The target is elicitin from Lagenidium giganteum.

Target sequence: MKLSVVTFAAIGLMASGIHAWSEEPCVFFERNKITRALTKLWGNSDVVACSNDSGYDITTASAGPTDEQLRNMCELDACKRVIKFIVSKDLPDCVFTTPSGVAKNMKGEAADFGPTCDALK

Starting nanobody (VHH), numbered sequentially along the chain: QVQLQESGGGLVQPGGSLRLSCAASGDISNILAMGWYRQSPGKQRELVATIITGEGTYHVYSVKGRFTISRENAKNAWYLQMNSLKPEDTGVYYCHAFLDVNAHSWGQGTQVTVSS

Modelled complex:
Amino acid sequence: MKLSVVTFAAIGLMASGIHAWSEEPCVFFERNKITRALTKLWGNSDVVACSNDSGYDITTASAGPTDEQLRNMCELDACKRVIKFIVSKDLPDCVFTTPSGVAKNMKGEAADFGPTCDALK
Amino acid sequence: QVQLQESGGGLVQPGGSLRLSCAASGDISNILAMGWYRQSPGKQRELVATIITGEGTYHVYSVKGRFTISRENAKNAWYLQMNSLKPEDTGVYYCHAFLDVNAHSWGQGTQVTVSS
């Protein structure tokens, strides 16, 4: 398949836009809930394996994965288990801003991972 | 905001030891995790060891038994004791502080070179 980086982003983002996740900023207790859930991933062997094999470390990344990293993550059981864990936490539907200034909805990105991977096939 | 400053890197022969220090300043009371990472030329930055507030430490397999992460509360400092160093341990070592999803901090890095 020869879909470009832009094409993958557009497909995933357009699908997310139709079933849009919240763009409201996370309030304090929501950020705290997300933070506590992510703290559970520090030192987790699946997170380490996913990072090493895909190049994307969800615990330290200031942006989303590149298209290449995302394609790699879709093929890795360790990455799938990390995403499944995040989905299981039922995180708040809200946006927090990474240190680099990128807005991120962790609930939405984790929930959209499976469909995004299916679209890349 | 947390500012991090690494020190203690240098040139060392195989089998030698180094102790890296990460001094933290600013709003340090809320640090939930501290980690040491390393980056070899042409490779991605990778975790070496982490200490998680209230949970303990984790060391990747390649350094387990040789490296030890620790914290000295009185000095607001974290350390990486590196023993039995090998050429493959060569790289730039960074400390990283996780405070919350809005607040991560990296140090500037310190070079470790293991060569005869």

All structures and binding effects are computed predictions rather than measurements.

The first round introduces H96N, following which the complex with the target is predicted to be far less stable. In the starting design, which serves as the parent, H96 sits in CDR3 and rests against target W42 and T60. With asparagine there, the nanobody has no reliable placement on the target. Asparagine can still form hydrogen bonds, but it is smaller and lacks a ring, so it probably fills the space beside these two residues poorly. H96 is retained.

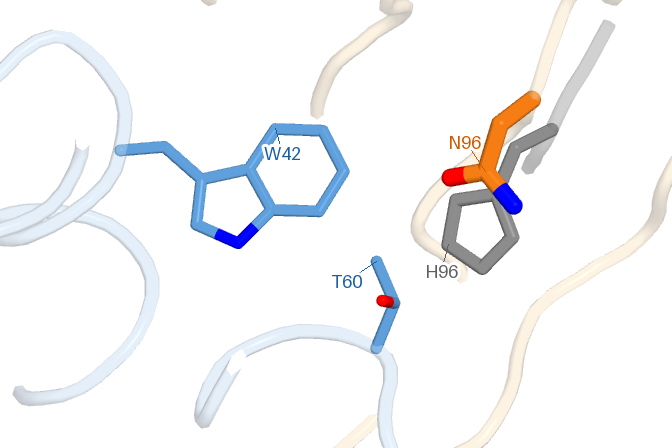
H96N, with the old side chain in gray, the new one in orange and target W42 and T60 in blue. Throughout, dashed lines are the polar contacts of just the one model drawn; a bond that most other predictions lack is treated as absent in the text.

In round 2, predicted binding of the H104T variant is impaired. The parent's H104, also in CDR3, lies against target T60 and P99, both in loops. The variant's binding mode is uncertain, so no contacts can be assigned to the threonine. Its short, branched side chain may be unable to reach the surface that histidine covers, and the mutation is dropped.

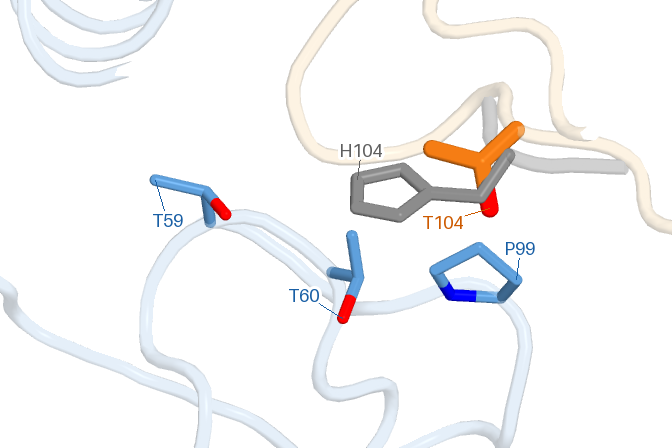
H104T, shown with target T59, T60 and P99.

After F98P+D100E in round 3, the predicted affinity for the target is much lower. In the parent's CDR3, F98 contacts target T35 and W42, and D100 also touches T35. The double mutant yields no dependable complex. Proline removes an aromatic ring from the target's helical surface and constrains the CDR3 backbone, while glutamate moves a negative charge one carbon farther out. Either could contribute, and this round does not separate them. Neither is kept.

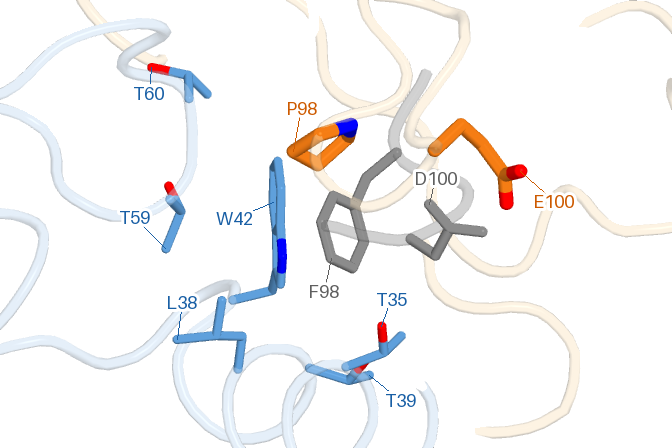
F98P+D100E laid onto the parent's pose, with target T35, L38, T39, W42, T59 and T60.

Round 4 tests F98L, which the model says greatly weakens the interface with the target. The phenylalanine's contacts with target T35 and W42 give way to an arrangement too uncertain to interpret. Because leucine is also nonpolar, hydrophobicity alone appears insufficient here. The size and flat face of the ring probably matter for packing beside the target's tryptophan, and F98 stays.

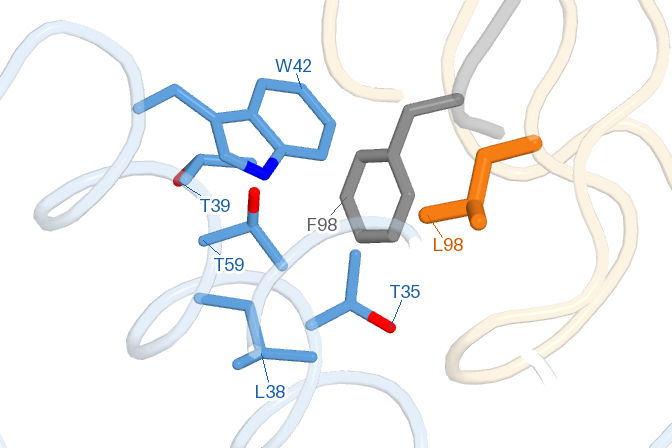
F98L beside target T35, L38, T39, W42 and T59.

After L32K+H104R in round 5, the binder is expected to hold the target far more loosely than the parent does. L32, in CDR1, only grazes target T35 and T39, whereas H104 lies against target T60 and P99. Neither new side chain can be placed with confidence. Both mutations bring long, positively charged groups toward uncharged residues, where shedding water could be costly, but their separate effects are unknown. The pair is discarded.

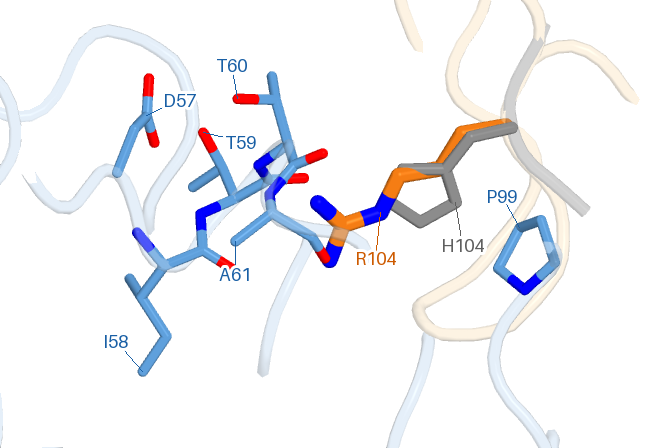
H104R laid onto the parent's pose, with target D57, I58, T59, T60, A61 and P99.

Following D100H in round 6, the modelled complex is far less stable. The parent's aspartate touches target T35, and the histidine variant has no well-defined binding mode. That modest contact does not readily explain so large a loss. The charge or compact shape of aspartate may help set the conformation of CDR3, although this is conjecture. D100 remains.

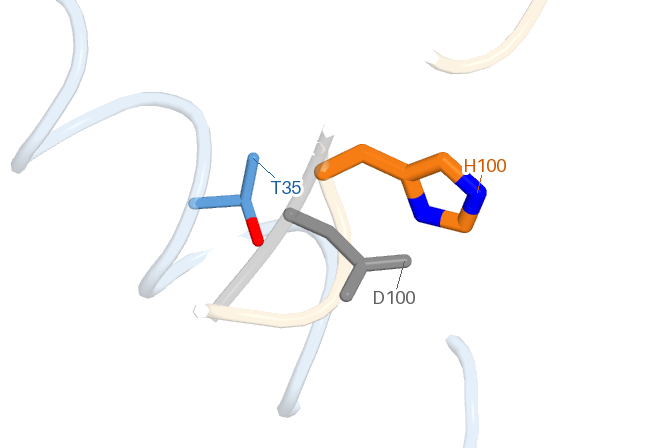
D100H superimposed on the parent's pose, next to target T35.

In round 7, the I52Q+F98V variant is severely impaired in predicted binding. I52 in CDR2 and F98 in CDR3 both press against target W42 in the parent, and F98 also reaches target T35. The variant cannot be positioned reliably. One nonpolar neighbor of the tryptophan becomes polar and another shrinks. The loss is consistent with the F98L result, but the share due to I52Q is unresolved. The starting design is still the parent.

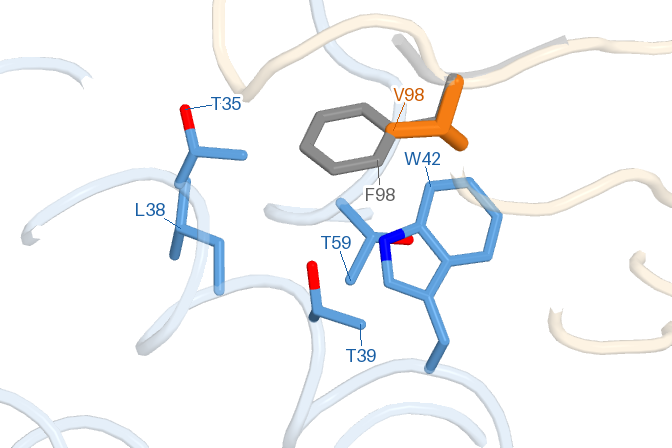
F98V laid onto the parent's pose, among target T35, L38, T39, W42 and T59.

After H104Q in round 8, the predicted affinity for the target is higher. Histidine's packing against target T60 and P99 is replaced by a hydrogen bond from glutamine to the backbone of target T59. Elsewhere, binder H96 loses its contact with target T60. The new bond plausibly outweighs the lost packing. Glutamine carries its amide on a flexible arm, and the contrast with threonine suggests that this position needs reach as well as polarity. The H104Q variant becomes the parent.

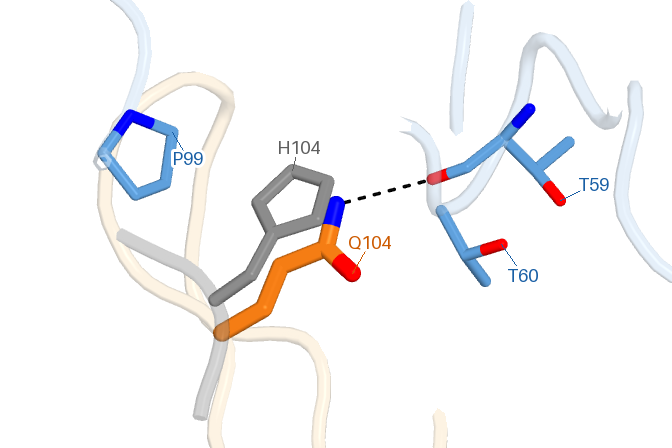
H104Q, shown with target T59, T60 and P99.

Round 9 introduces L32Y, and according to the model the interface is much weaker. Leucine makes only glancing contact with target T35 and T39, yet the tyrosine variant gives no trustworthy placement. The contacts leave the cause open. A large, rigid ring may crowd the target helix or disturb the shape of CDR1. The parent keeps L32.

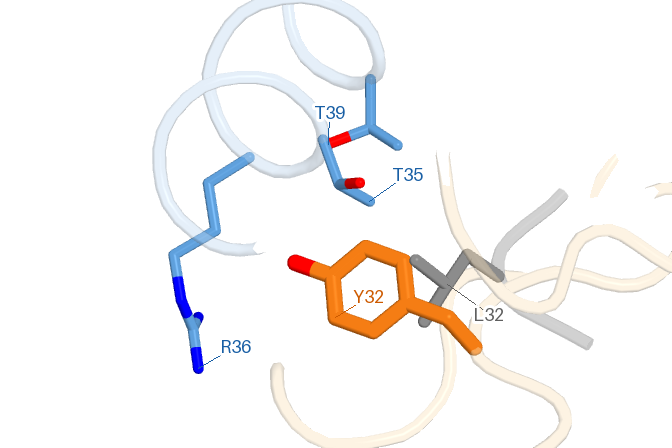
L32Y near target T35, R36 and T39.

With N102A in round 10, the binder is predicted to grip the target more tightly than the parent does. This CDR3 position is peripheral: asparagine just brushes target T97 and P99, and alanine brushes these and target R31. The clearer change is next door, where binder V101 gains packing against R31. Trimming a polar side chain that forms no evident hydrogen bond to the target may let the loop settle more favorably. N102A is carried forward with H104Q.

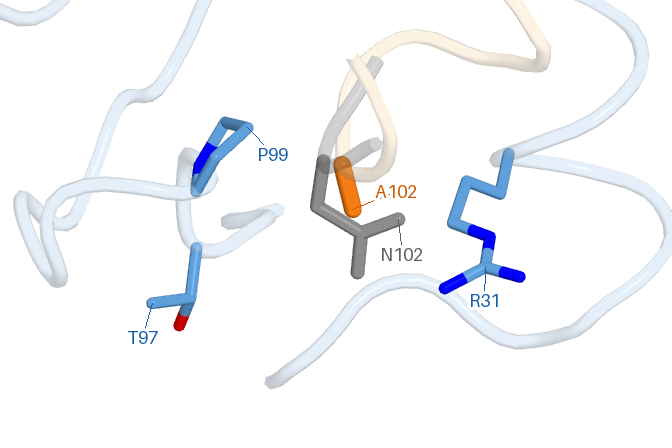
N102A with target R31, T97 and P99.

Following A33V in round 11, the computed complex is more stable. This CDR1 residue contacts target W42 both before and after the mutation. Valine adds two methyl groups without adding polarity, so it probably covers the broad indole ring more fully and improves a contact that already exists. A33V joins the parent.

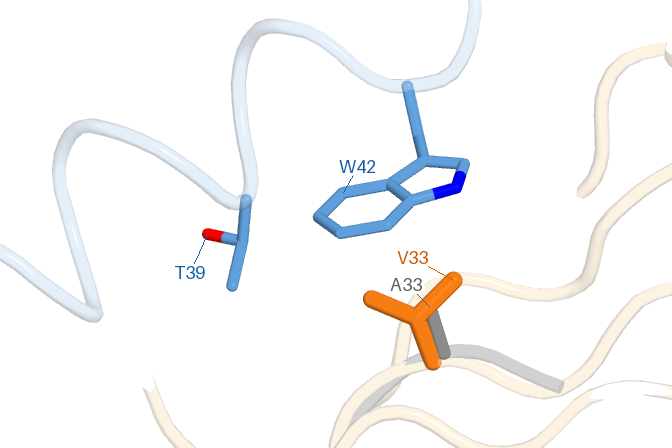
A33V beside target T39 and W42.

In round 12, predicted binding of the V101L variant is essentially unchanged. V101, in CDR3, nestles against target R31, I34, T35 and F96 and makes a backbone hydrogen bond to T35. Leucine retains only the I34 and F96 contacts, and binder D100 also loses touch with T35. The contacts alone would suggest a loss, so the larger side chain may compensate by burying more surface against the two hydrophobic residues. With no gain, the parent keeps V101.

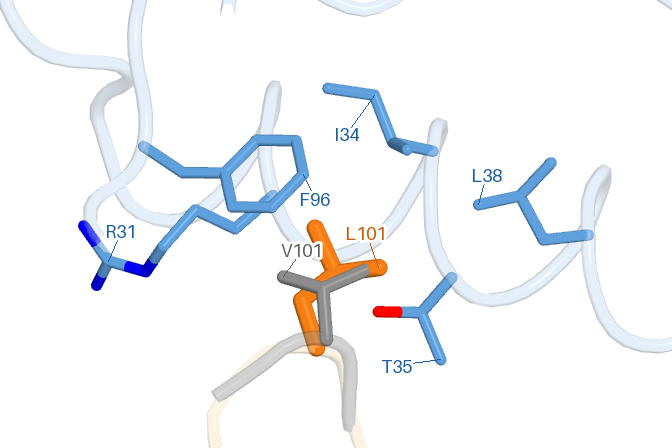
V101L among target R31, I34, T35, L38 and F96.

After T50N+D100E in round 13, the expected affinity is far lower. In the parent, T50 in CDR2 lies against target W42, and D100 against target T35. The variant's position on the target is unresolved. Asparagine puts a more polar group beside the tryptophan, and glutamate lengthens the acidic side chain. D100E has now appeared in two large losses, but always with another mutation, so neither can be assigned to it. The parent is unchanged.

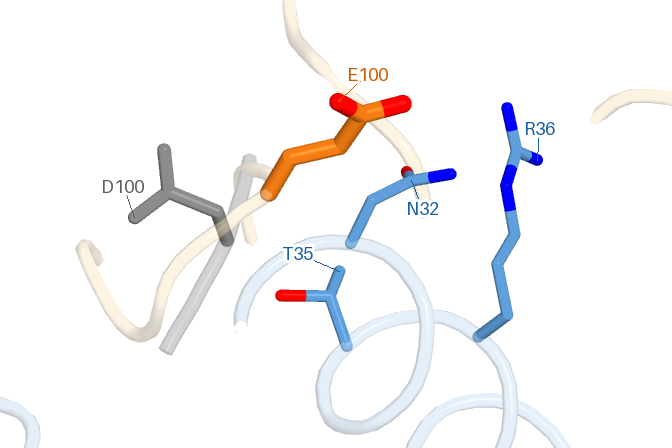
D100E laid onto the parent's pose, with target N32, T35 and R36.

Round 14 tests H96E, which the model says weakens the interface sharply. In the current parent, H96 contacts target T60, while the glutamate variant produces no credible binding geometry. A carboxylate may be costly to bury near the target's threonines and W42. Neutral asparagine also fares badly here, however, so loss of the histidine ring is the simpler explanation for both results. The mutation is rejected.

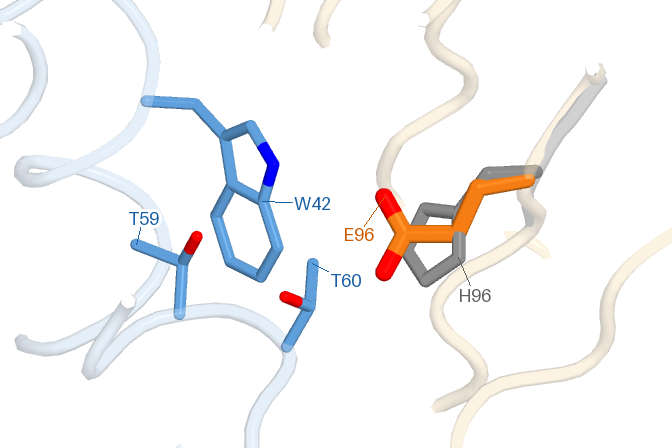
H96E superimposed on the parent's pose, with target W42, T59 and T60.

After A102F in round 15, the binder's predicted hold on the target is much looser than the parent's. Alanine only skims target T97, T98 and P99, and the phenylalanine variant cannot be placed with any certainty. Alanine is favored over both asparagine and phenylalanine, which suggests that there is little room at this position despite its light contacts. A102 stays.

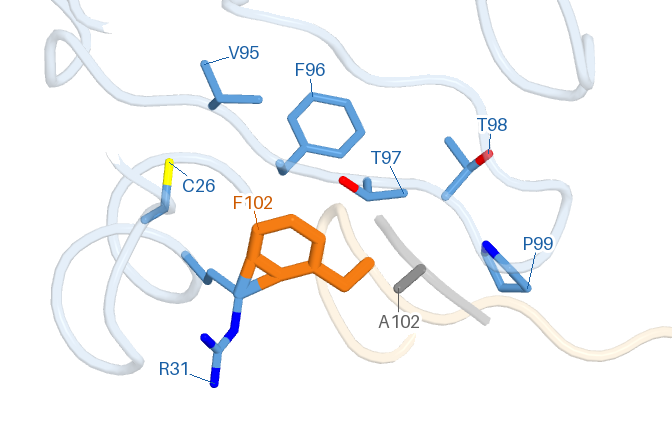
A102F with target C26, R31 and the stretch from V95 to P99.

Following T50S+T53S in round 16, the complex is predicted to be more stable. Both mutations lie in CDR2. S50 preserves threonine's contact with target W42 and adds a hydrogen bond to that residue's backbone, while L47 in the binder's framework also comes to rest against W42. Binder position 53 has no persistent target contact as either threonine or serine. Removing a methyl group at position 50 may free the hydroxyl to turn toward the target backbone. The contacts therefore point to T50S, but neither mutation is tested alone, and T53S could act through loop shape. Both are kept.

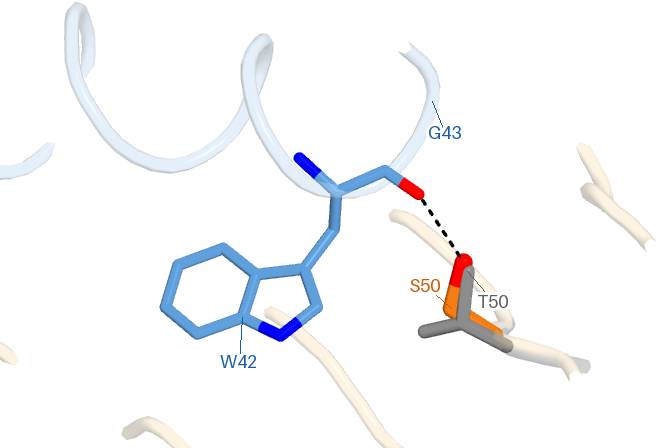
T50S next to target W42 and G43.

The best design overall is A33V+T50S+T53S+N102A+H104Q. It is predicted to bind far better than the starting nanobody, and its interface is modelled with confidence.

Final sequence: QVQLQESGGGLVQPGGSLRLSCAASGDISNILVMGWYRQSPGKQRELVASIISGEGTYHVYSVKGRFTISRENAKNAWYLQMNSLKPEDTGVYYCHAFLDVAAQSWGQGTQVTVSS

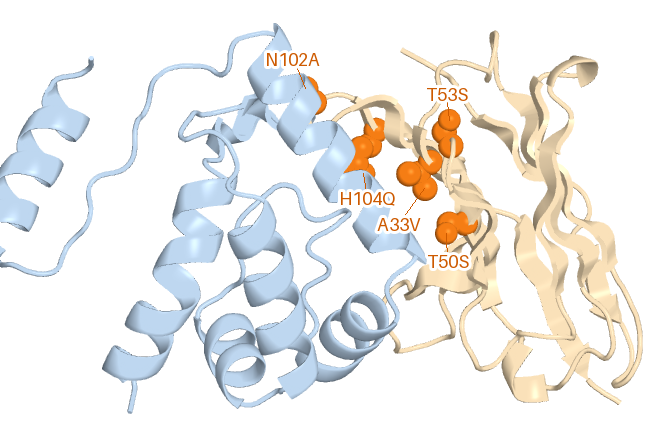
The whole final complex, with the target in pale blue, the binder in pale orange and the side chains that differ from the start as orange spheres.

The predictions favor a binder that closely surrounds target W42. In the final design, binder V33, L47, S50, I52, H96 and F98 all contact this tryptophan, with hydrogen bonds to it from S50 and framework Y37. The preferred side chains are rings at 96 and 98 (histidine and phenylalanine), a compact hydrophobic group such as valine at 33 and, less certainly, a small hydroxyl-bearing residue at 50. Isoleucine at 52 suits this nonpolar setting, although it is never varied alone.

Along the same helical surface, binder L32, V33, I52 and F98 cover target T39, and F98 and D100 meet target T35. Binder V101 lies against target R31, I34, L38 and F96 and keeps its backbone hydrogen bond to T35. An aliphatic residue appears to suit position 101, with valine and leucine about equal in predicted binding. Toward the target's loops, the predictions favor a small residue at 102 and glutamine at 104, whose neutral amide reaches the backbone of target T59. The remaining contacts come from binder positions that are never mutated, so their importance is untested: E55 forms a salt bridge with target K40, Y58 meets target G43 and V48, V60 meets target V48, Q44 meets target G55, and Y37 and W106 meet target T60.

The predictions argue against removing the ring at binder position 96 or 98, placing a bulky aromatic residue at 32 or 102, shortening 104 to threonine, or replacing D100 with histidine. Positive charges at 32 and 104 are also disfavored, at least together. The changes they reward are modest ones that preserve the packing around target W42 while adjusting side-chain size or adding a hydrogen bond to the target's backbone.